The target is a bacterial HigA family addiction module antidote protein.

Target sequence: MTTEQLTSIHPGEILLEDFIKQLGVSQYRLCKDISVQPRRINQIVRGERSITAETALRLSRYFGTSDRSWLNLNSL

Starting minibinder: MSVAERLAARNRELARRYLAGEVDGATWLRRAEAIMDEFLELAPLDDPEYDRILAVMRRTVDRVERLIRARQ

In silico complex, binder last:
Amino acid sequence: MTTEQLTSIHPGEILLEDFIKQLGVSQYRLCKDISVQPRRINQIVRGERSITAETALRLSRYFGTSDRSWLNLNSL
Amino acid sequence: MSVAERLAARNRELARRYLAGEVDGATWLRRAEAIMDEFLELAPLDDPEYDRILAVMRRTVDRVERLIRARQ
């Protein structure tokens, strides 16, 4: 099996579509609970900002995922 | 009116309805969070009033939330 061509998917798209929307989480409540500015999360989900290591850690704790999940998607 | 101003007006009206006893606290919280989420989804980030309006809306939500908890 040859390696598939990489699809460029921003980590913010995964956060929005596969976590926030799928789990029915309020994005506003998420920001408040993990102490991240709403503007920063908004920029992330719109693909305008990368996910820093600190934000990745807070997201992993909130959603119960490994830190590697968010960092592996972030090519910046 | 802008999207941000429209959502802020809805936020204020919802707070008024809670204070008037027209909406209970659990329903108010659920609807207030929906308005805030709609703001984050739809308000343009380049709106020069974005941060100011969001801050006003957050303060209103936080204040009403504290009033609801004080009844406990």
């Amino acid at each position: 099996m040859t390696t598939e061509q990489l699809t460029s998917i921003h980590p913010g798209e995964i956060l929005l579509e596969d976590f926030i929307k799928q789990l029915g989480v309020s994005q506003y409540r998420l920001c408040k609970d993990i102490s991240v500015q709403p503007r920063r999360i908004n920029q992330i989900v719109r693909g305008e900002r990368s996910i820093t290591a600190e934000t990745a850690l807070r997201l992993s704790r909130y959603f119960g995922t490994s830190d590697r999940s968010w960092l592996n998607l972030n090519s910046l | 009116m802008s999207v941000a101003e429209r959502l802020a007006a809805r936020n204020r009206e919802l707070a008024r309805r809670y204070l008037a006893g027209e909406v209970d606290g659990a329903t108010w919280l659920r609807r207030a969070e929906a308005i805030m989420d709609e703001f984050l989804e739809l308000a343009p980030l380049d709106d020069p009033e974005y941060d100011r309006i969001l801050a006003v809306m957050r303060r209103t939500v936080d204040r009403v939330e504290r009033l609801i908890r004080a009844r406990q």

All structures here are predicted, and every binding outcome is computed from their interfaces rather than measured.

## Variant 1: L40R and L45Q

What happens when the binder takes L40R in helix 2 and L45Q in the following loop?

Result: The variant ranks worse than the starting design. Binder L40 originally rests against target Q27 and Y28, and binder L45 against target N42 and R46. The variant has no reliable pose. Losing nonpolar packing is a plausible cause, though the mutations cannot be separated here.

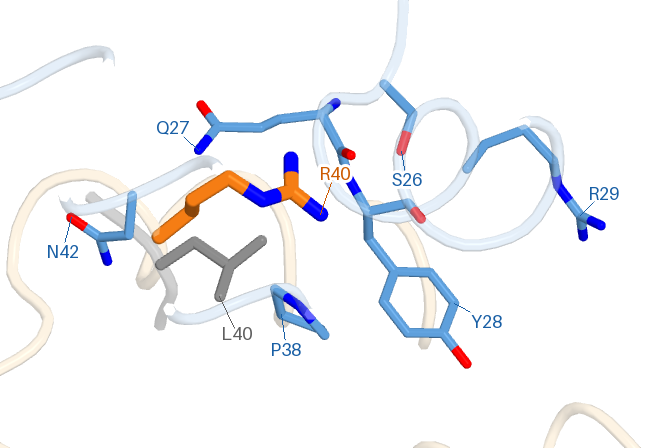
L40R laid onto the earlier pose near target Q27, Y28 and N42, with the old side chain gray, the new one orange and target residues blue. The close-ups each come from a single predicted structure, whose polar contacts are dashed; a bond that most other predictions lack is treated as absent in the text.

## Variant 2: D37E

Does D37E, which lengthens an acidic side chain in binder helix 2, make a difference?

Result: Predicted affinity decreases. Binder D37 hydrogen-bonds to target S26 and to the backbone of target Q27 and Y28. Glutamate keeps the charge, yet the binder's placement becomes uncertain, suggesting that the extra carbon carries the carboxylate out of position.

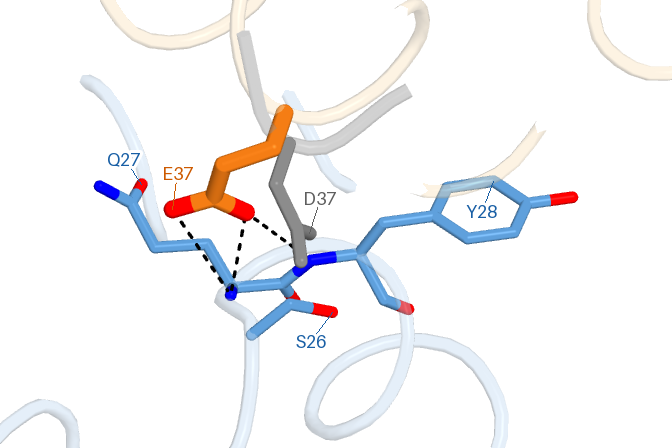
D37E beside target S26, Q27 and Y28.

## Variant 3: E41Q and L54A

How does the binder fare with E41Q in helix 2 and L54A in helix 3?

Result: It is a poorer predicted binder, with no dependable pose. Beforehand, binder E41 makes a backbone hydrogen bond to target R46, and binder L54 sits against target P38. Alanine may be too short to reach the proline ring, although removing the charge at binder position 41 could also matter.

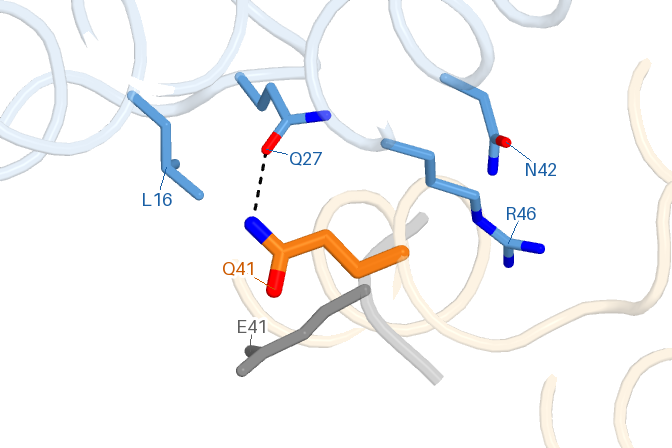
E41Q with target L16, Q27, N42 and R46.

## Variant 4: Y50T

What does Y50T, a smaller side chain in binder helix 3, do?

Result: The calculation disfavors it. Binder Y50 only grazes target R39 and N42 in the starting design, but with threonine the complex cannot be modelled with confidence. Such light contact does not readily explain the outcome.

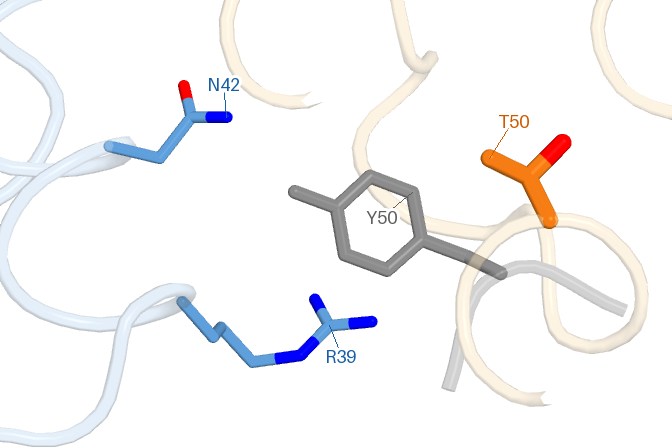
Y50T laid onto the earlier pose, next to target R39 and N42.

## Variant 5: Y50Q

And what about Y50Q, a flexible amide at the same binder position?

Result: This variant also ranks worse than the starting design, and its pose is uncertain. Threonine and glutamine can both form hydrogen bonds, so the missing feature may be the size or aromatic surface of tyrosine near target R39 and N42.

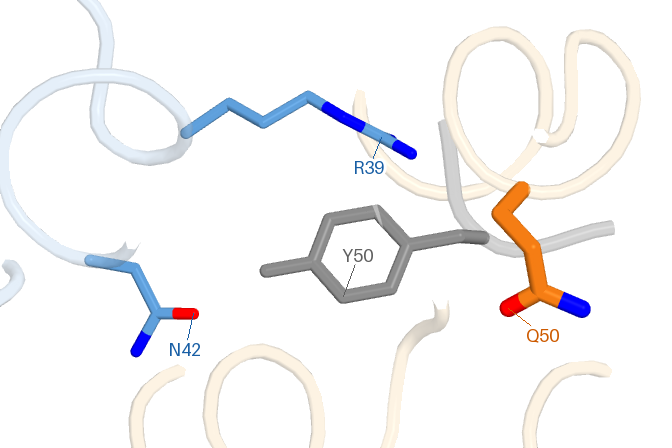
Y50Q near target R39 and N42.

## Variant 6: L29W and L40S

What follows from pairing L29W with L40S in binder helix 2?

Result: Predicted affinity decreases, leaving the starting design as the running best. Binder L29 only brushes target R29, whereas binder L40 lies against target Q27 and Y28. Serine may leave a gap, or tryptophan may crowd its neighbors. No trustworthy pose emerges, and neither mutation can be singled out.

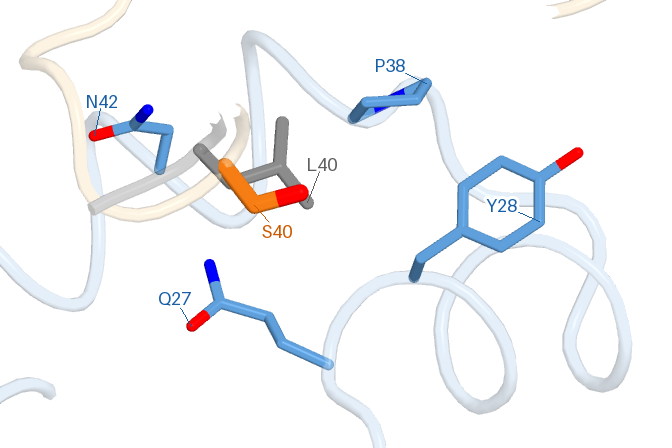
L40S laid onto the earlier pose among target Q27, Y28, P38 and N42.

## Variant 7: R58E and L67V

How do R58E and L67V, both in binder helix 3, affect the design?

Result: Predicted affinity increases greatly, and both mutations enter the running best. Binder residue 58 leans on target Y28 before and after, while binder residue 67 has no persistent target contact in either form. Elsewhere, binder L45 gains contact with target Q43, and binder E65 loses its salt bridge to target K32.

Removing a positive charge from a face that meets target R29 and K32 may ease repulsion, but a contribution from L67V cannot be excluded.

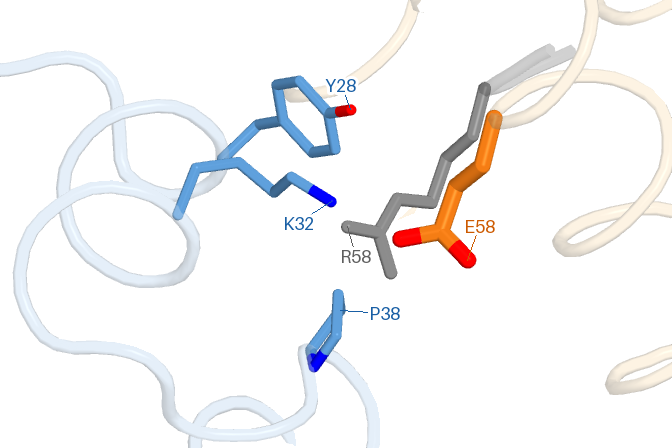
R58E with target Y28, K32 and P38.

## Variant 8: E58I

What if E58I makes that binder position nonpolar?

Result: The variant ranks about the same, and the running best keeps E58. Isoleucine only skims target Y28 and P38, while the salt bridge from binder E65 to target K32 returns. A negative charge at binder position 58 thus seems optional, which fits the idea that arginine is a poor match there.

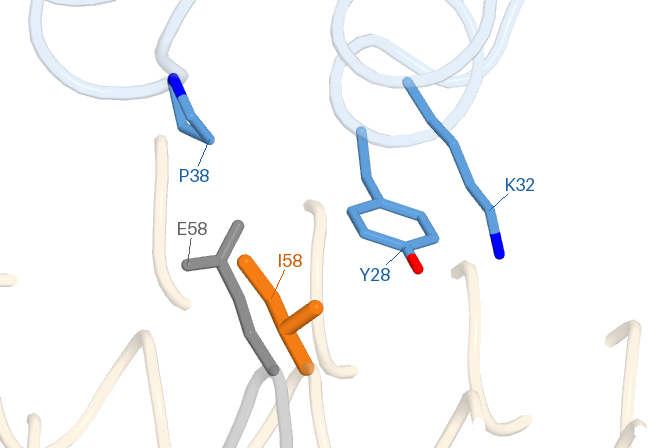
E58I beside target Y28, K32 and P38.

## Variant 9: E33D

How does E33D, which shortens an acidic side chain in binder helix 2, compare?

Result: It is a better predicted binder, so D33 is carried forward. Both acids touch target S26 and R29 and form a salt bridge with that arginine, so the contacts alone do not explain the gain. Perhaps the shorter aspartate gives up less freedom of movement to hold the same partner.

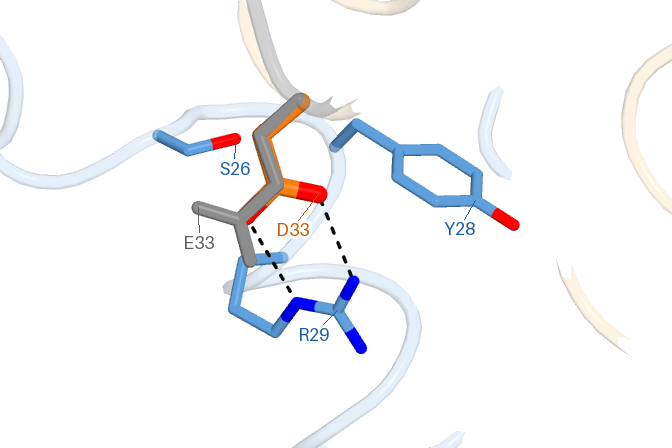
E33D near target S26, Y28 and R29.

## Variant 10: M36Q

What is the effect of M36Q, a polar side chain of similar length in binder helix 2?

Result: The calculation strongly disfavors it. Glutamine still meets target Y28, as methionine does, but binder D33 no longer nestles against target S26 and R29. An amide is probably costlier to bury against the aromatic ring than methionine, and it may also unsettle the neighboring fit.

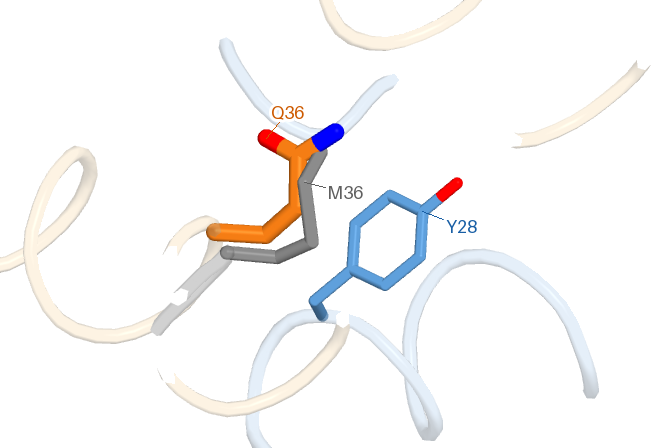
M36Q next to target Y28.

## Variant 11: L29Q and D33H

Where do L29Q and D33H, together in binder helix 2, leave the design?

Result: It ranks far worse than the running best. Binder residue 29 loses its faint contact with target R29. Binder H33 lies against target Y28, giving up aspartate's contact with target S26 and its salt bridge to target R29. The lost charge pairing is a likely contributor, though this variant does not isolate it.

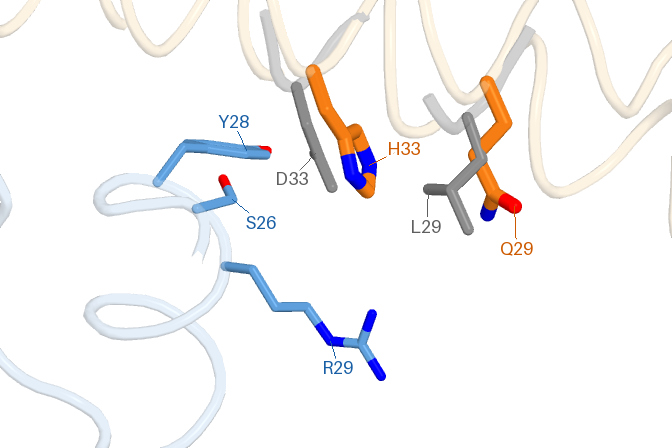
D33H and L29Q with target S26, Y28 and R29.

## Variant 12: D37T and E65V

What happens with D37T in binder helix 2 and E65V in helix 3?

Result: Predicted affinity decreases sharply. In the running best, binder D37 hydrogen-bonds to target S26 and the backbone of target Q27 and Y28, while binder E65 pairs with target R29. The variant has no reliable placement. Neither replacement carries a carboxylate, so either or both could be responsible.

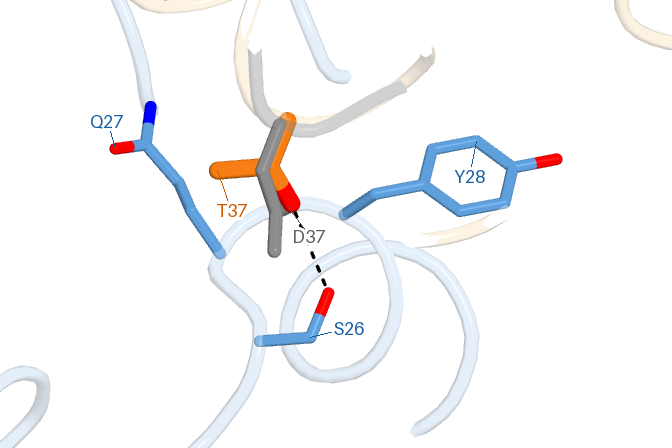
D37T beside target S26, Q27 and Y28.

## Variant 13: D33Y

How does the binder respond to an aromatic ring in helix 2, through D33Y alone?

Result: It becomes a much poorer predicted binder. Tyrosine rests against target Y28 and R29 but cannot make aspartate's salt bridge, and binder E65 loses its own bridge to target R29 as well. Extra bulk apparently cannot compensate for leaving that arginine without acidic partners.

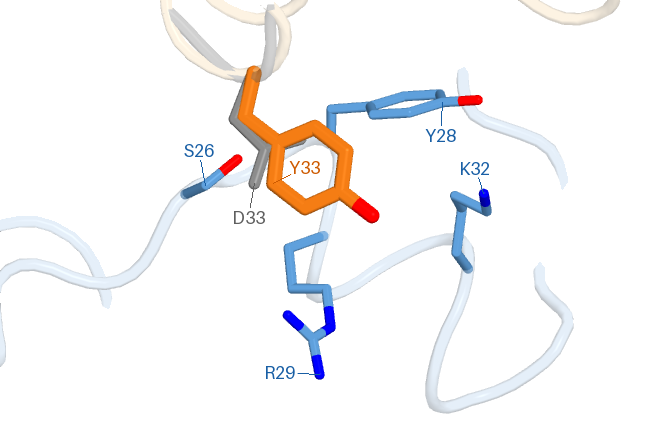
D33Y among target S26, Y28, R29 and K32.

## Variant 14: D33W and M36Y

What do D33W and M36Y do on neighboring turns of binder helix 2?

Result: The pair is strongly disfavored by the calculation. It replaces the acid paired with target R29 and the flexible methionine against target Y28. Lost charge and crowding by rigid rings are both plausible, but the pose is too uncertain to show new contacts.

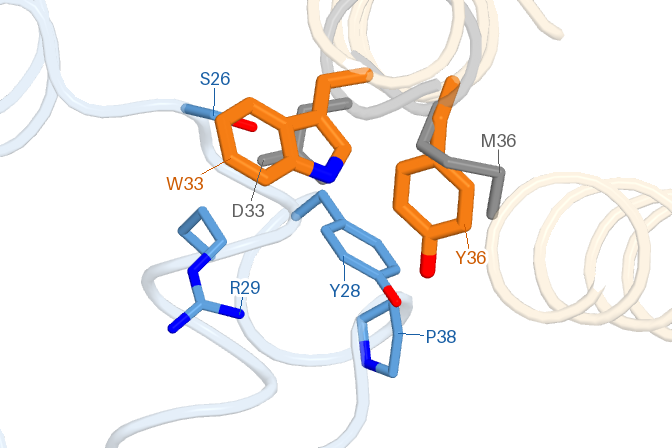
D33W and M36Y near target S26, Y28, R29 and P38.

## Variant 15: M36L and D37N

How do the chemically modest mutations M36L and D37N play out in binder helix 2?

Result: The variant ranks far worse. Binder L36 still touches target Y28. Binder N37 keeps hydrogen bonds to target S26 and the Y28 backbone but loses its hold on target Q27, and binder D33 sits less snugly against target R29. A neutral amide may suit the target backbone less well than a carboxylate, although leucine's branched shape could share the blame.

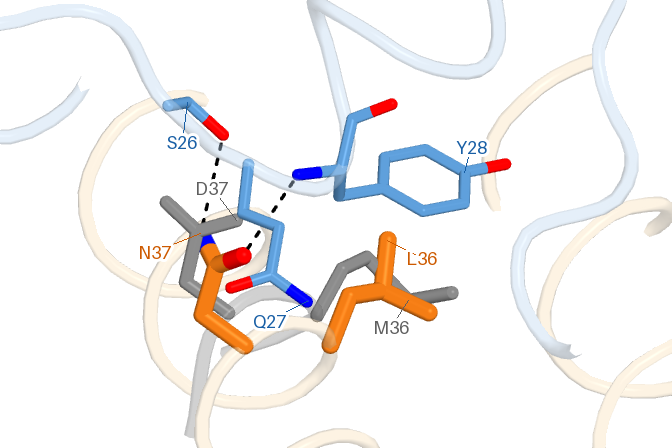
D37N and M36L with target S26, Q27 and Y28.

## Variant 16: A43V

What does A43V do in the loop between binder helices 2 and 3?

Result: Predicted affinity increases, and V43 joins the running best. Binder A43 makes a backbone hydrogen bond to target R46, whereas valine has no lasting target contact. These contacts do not account for the gain, though the branched side chain might influence the loop's shape.

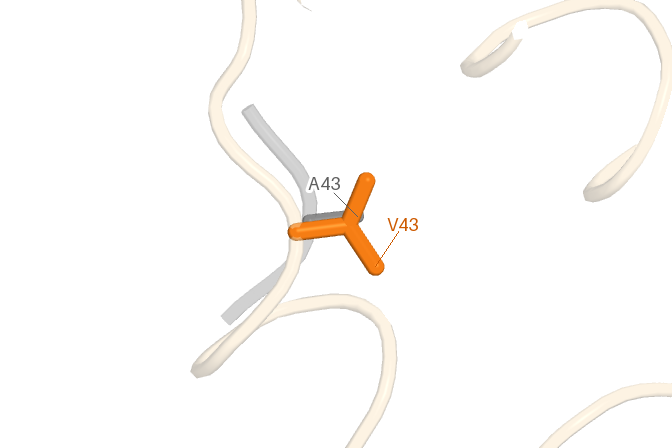
A43V, with no target residue close enough to be drawn.

## Variant 17: L45Q

What happens when L45Q is made by itself in that binder loop?

Result: This is a poorer predicted binder, so L45 stays. The leucine lies against target R39, N42, Q43 and R46. Glutamine keeps the backbone hydrogen bond to target R39 and adds hydrogen bonds to target R39 and Q43, but gives up packing with target N42 and R46. Binder Y50 also loses its hydrogen bond to target N42. The new polar contacts seem to be worth less than leucine's broader fit.

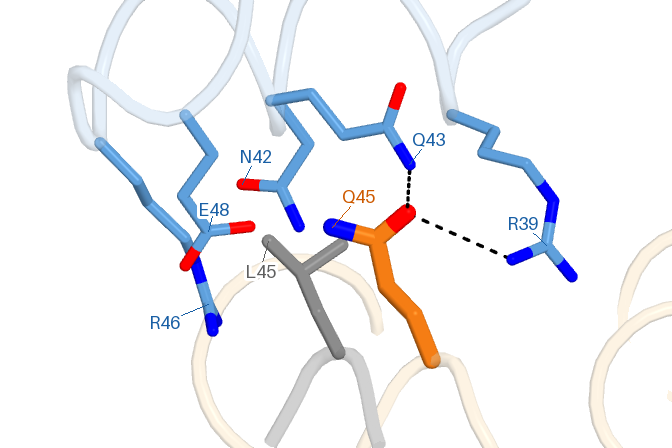
L45Q among target R39, N42, Q43 and R46.

## The overall best design

The best design comes from variant 16 and carries E33D, A43V, R58E and L67V. It ranks far better than the starting design, and its interface is predicted with confidence.

Final sequence: MSVAERLAARNRELARRYLAGEVDGATWLRRADAIMDEFLELVPLDDPEYDRILAVMERTVDRVERVIRARQ

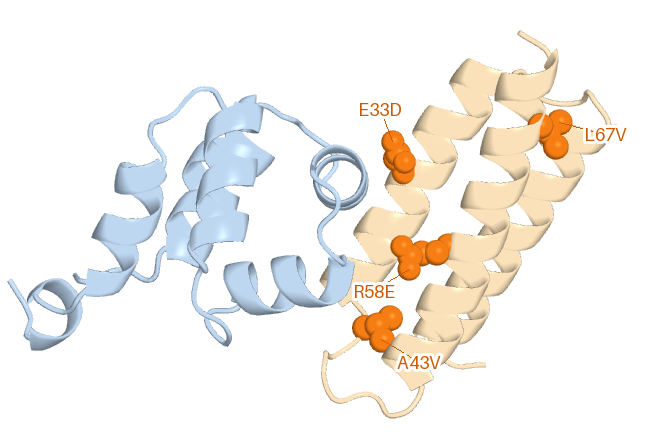
The whole final complex, with the target pale blue, the binder pale orange and side chains that differ from the start as orange spheres.

## What this target wants from a binder

The predictions favor short acids on binder helix 2. Aspartate at position 33 pairs with target R29, and aspartate at 37 engages target S26 and the backbone of Q27 and Y28. Glutamate ranks worse at both. On helix 3, binder D51, D62 and E65 form salt bridges with target R39, K32 and R29 respectively, although no variant tests them individually.

The calculation also favors nonpolar packing: binder M36 and L40 around target Y28, and binder L45 along the target surface from R39 to R46. The evidence for L40 comes only from paired mutations. Tyrosine is preferred at binder position 50, where it finally rests against target R39 and hydrogen-bonds to target N42. Valine is favored over alanine at binder position 43, and position 58 accepts glutamate or isoleucine.

The predictions argue against aromatic replacements at binder position 33, glutamine at 36 or 45, smaller polar residues at 50, and probably arginine at 58. Every variant that replaces binder D37 ranks worse, even when the charge is preserved.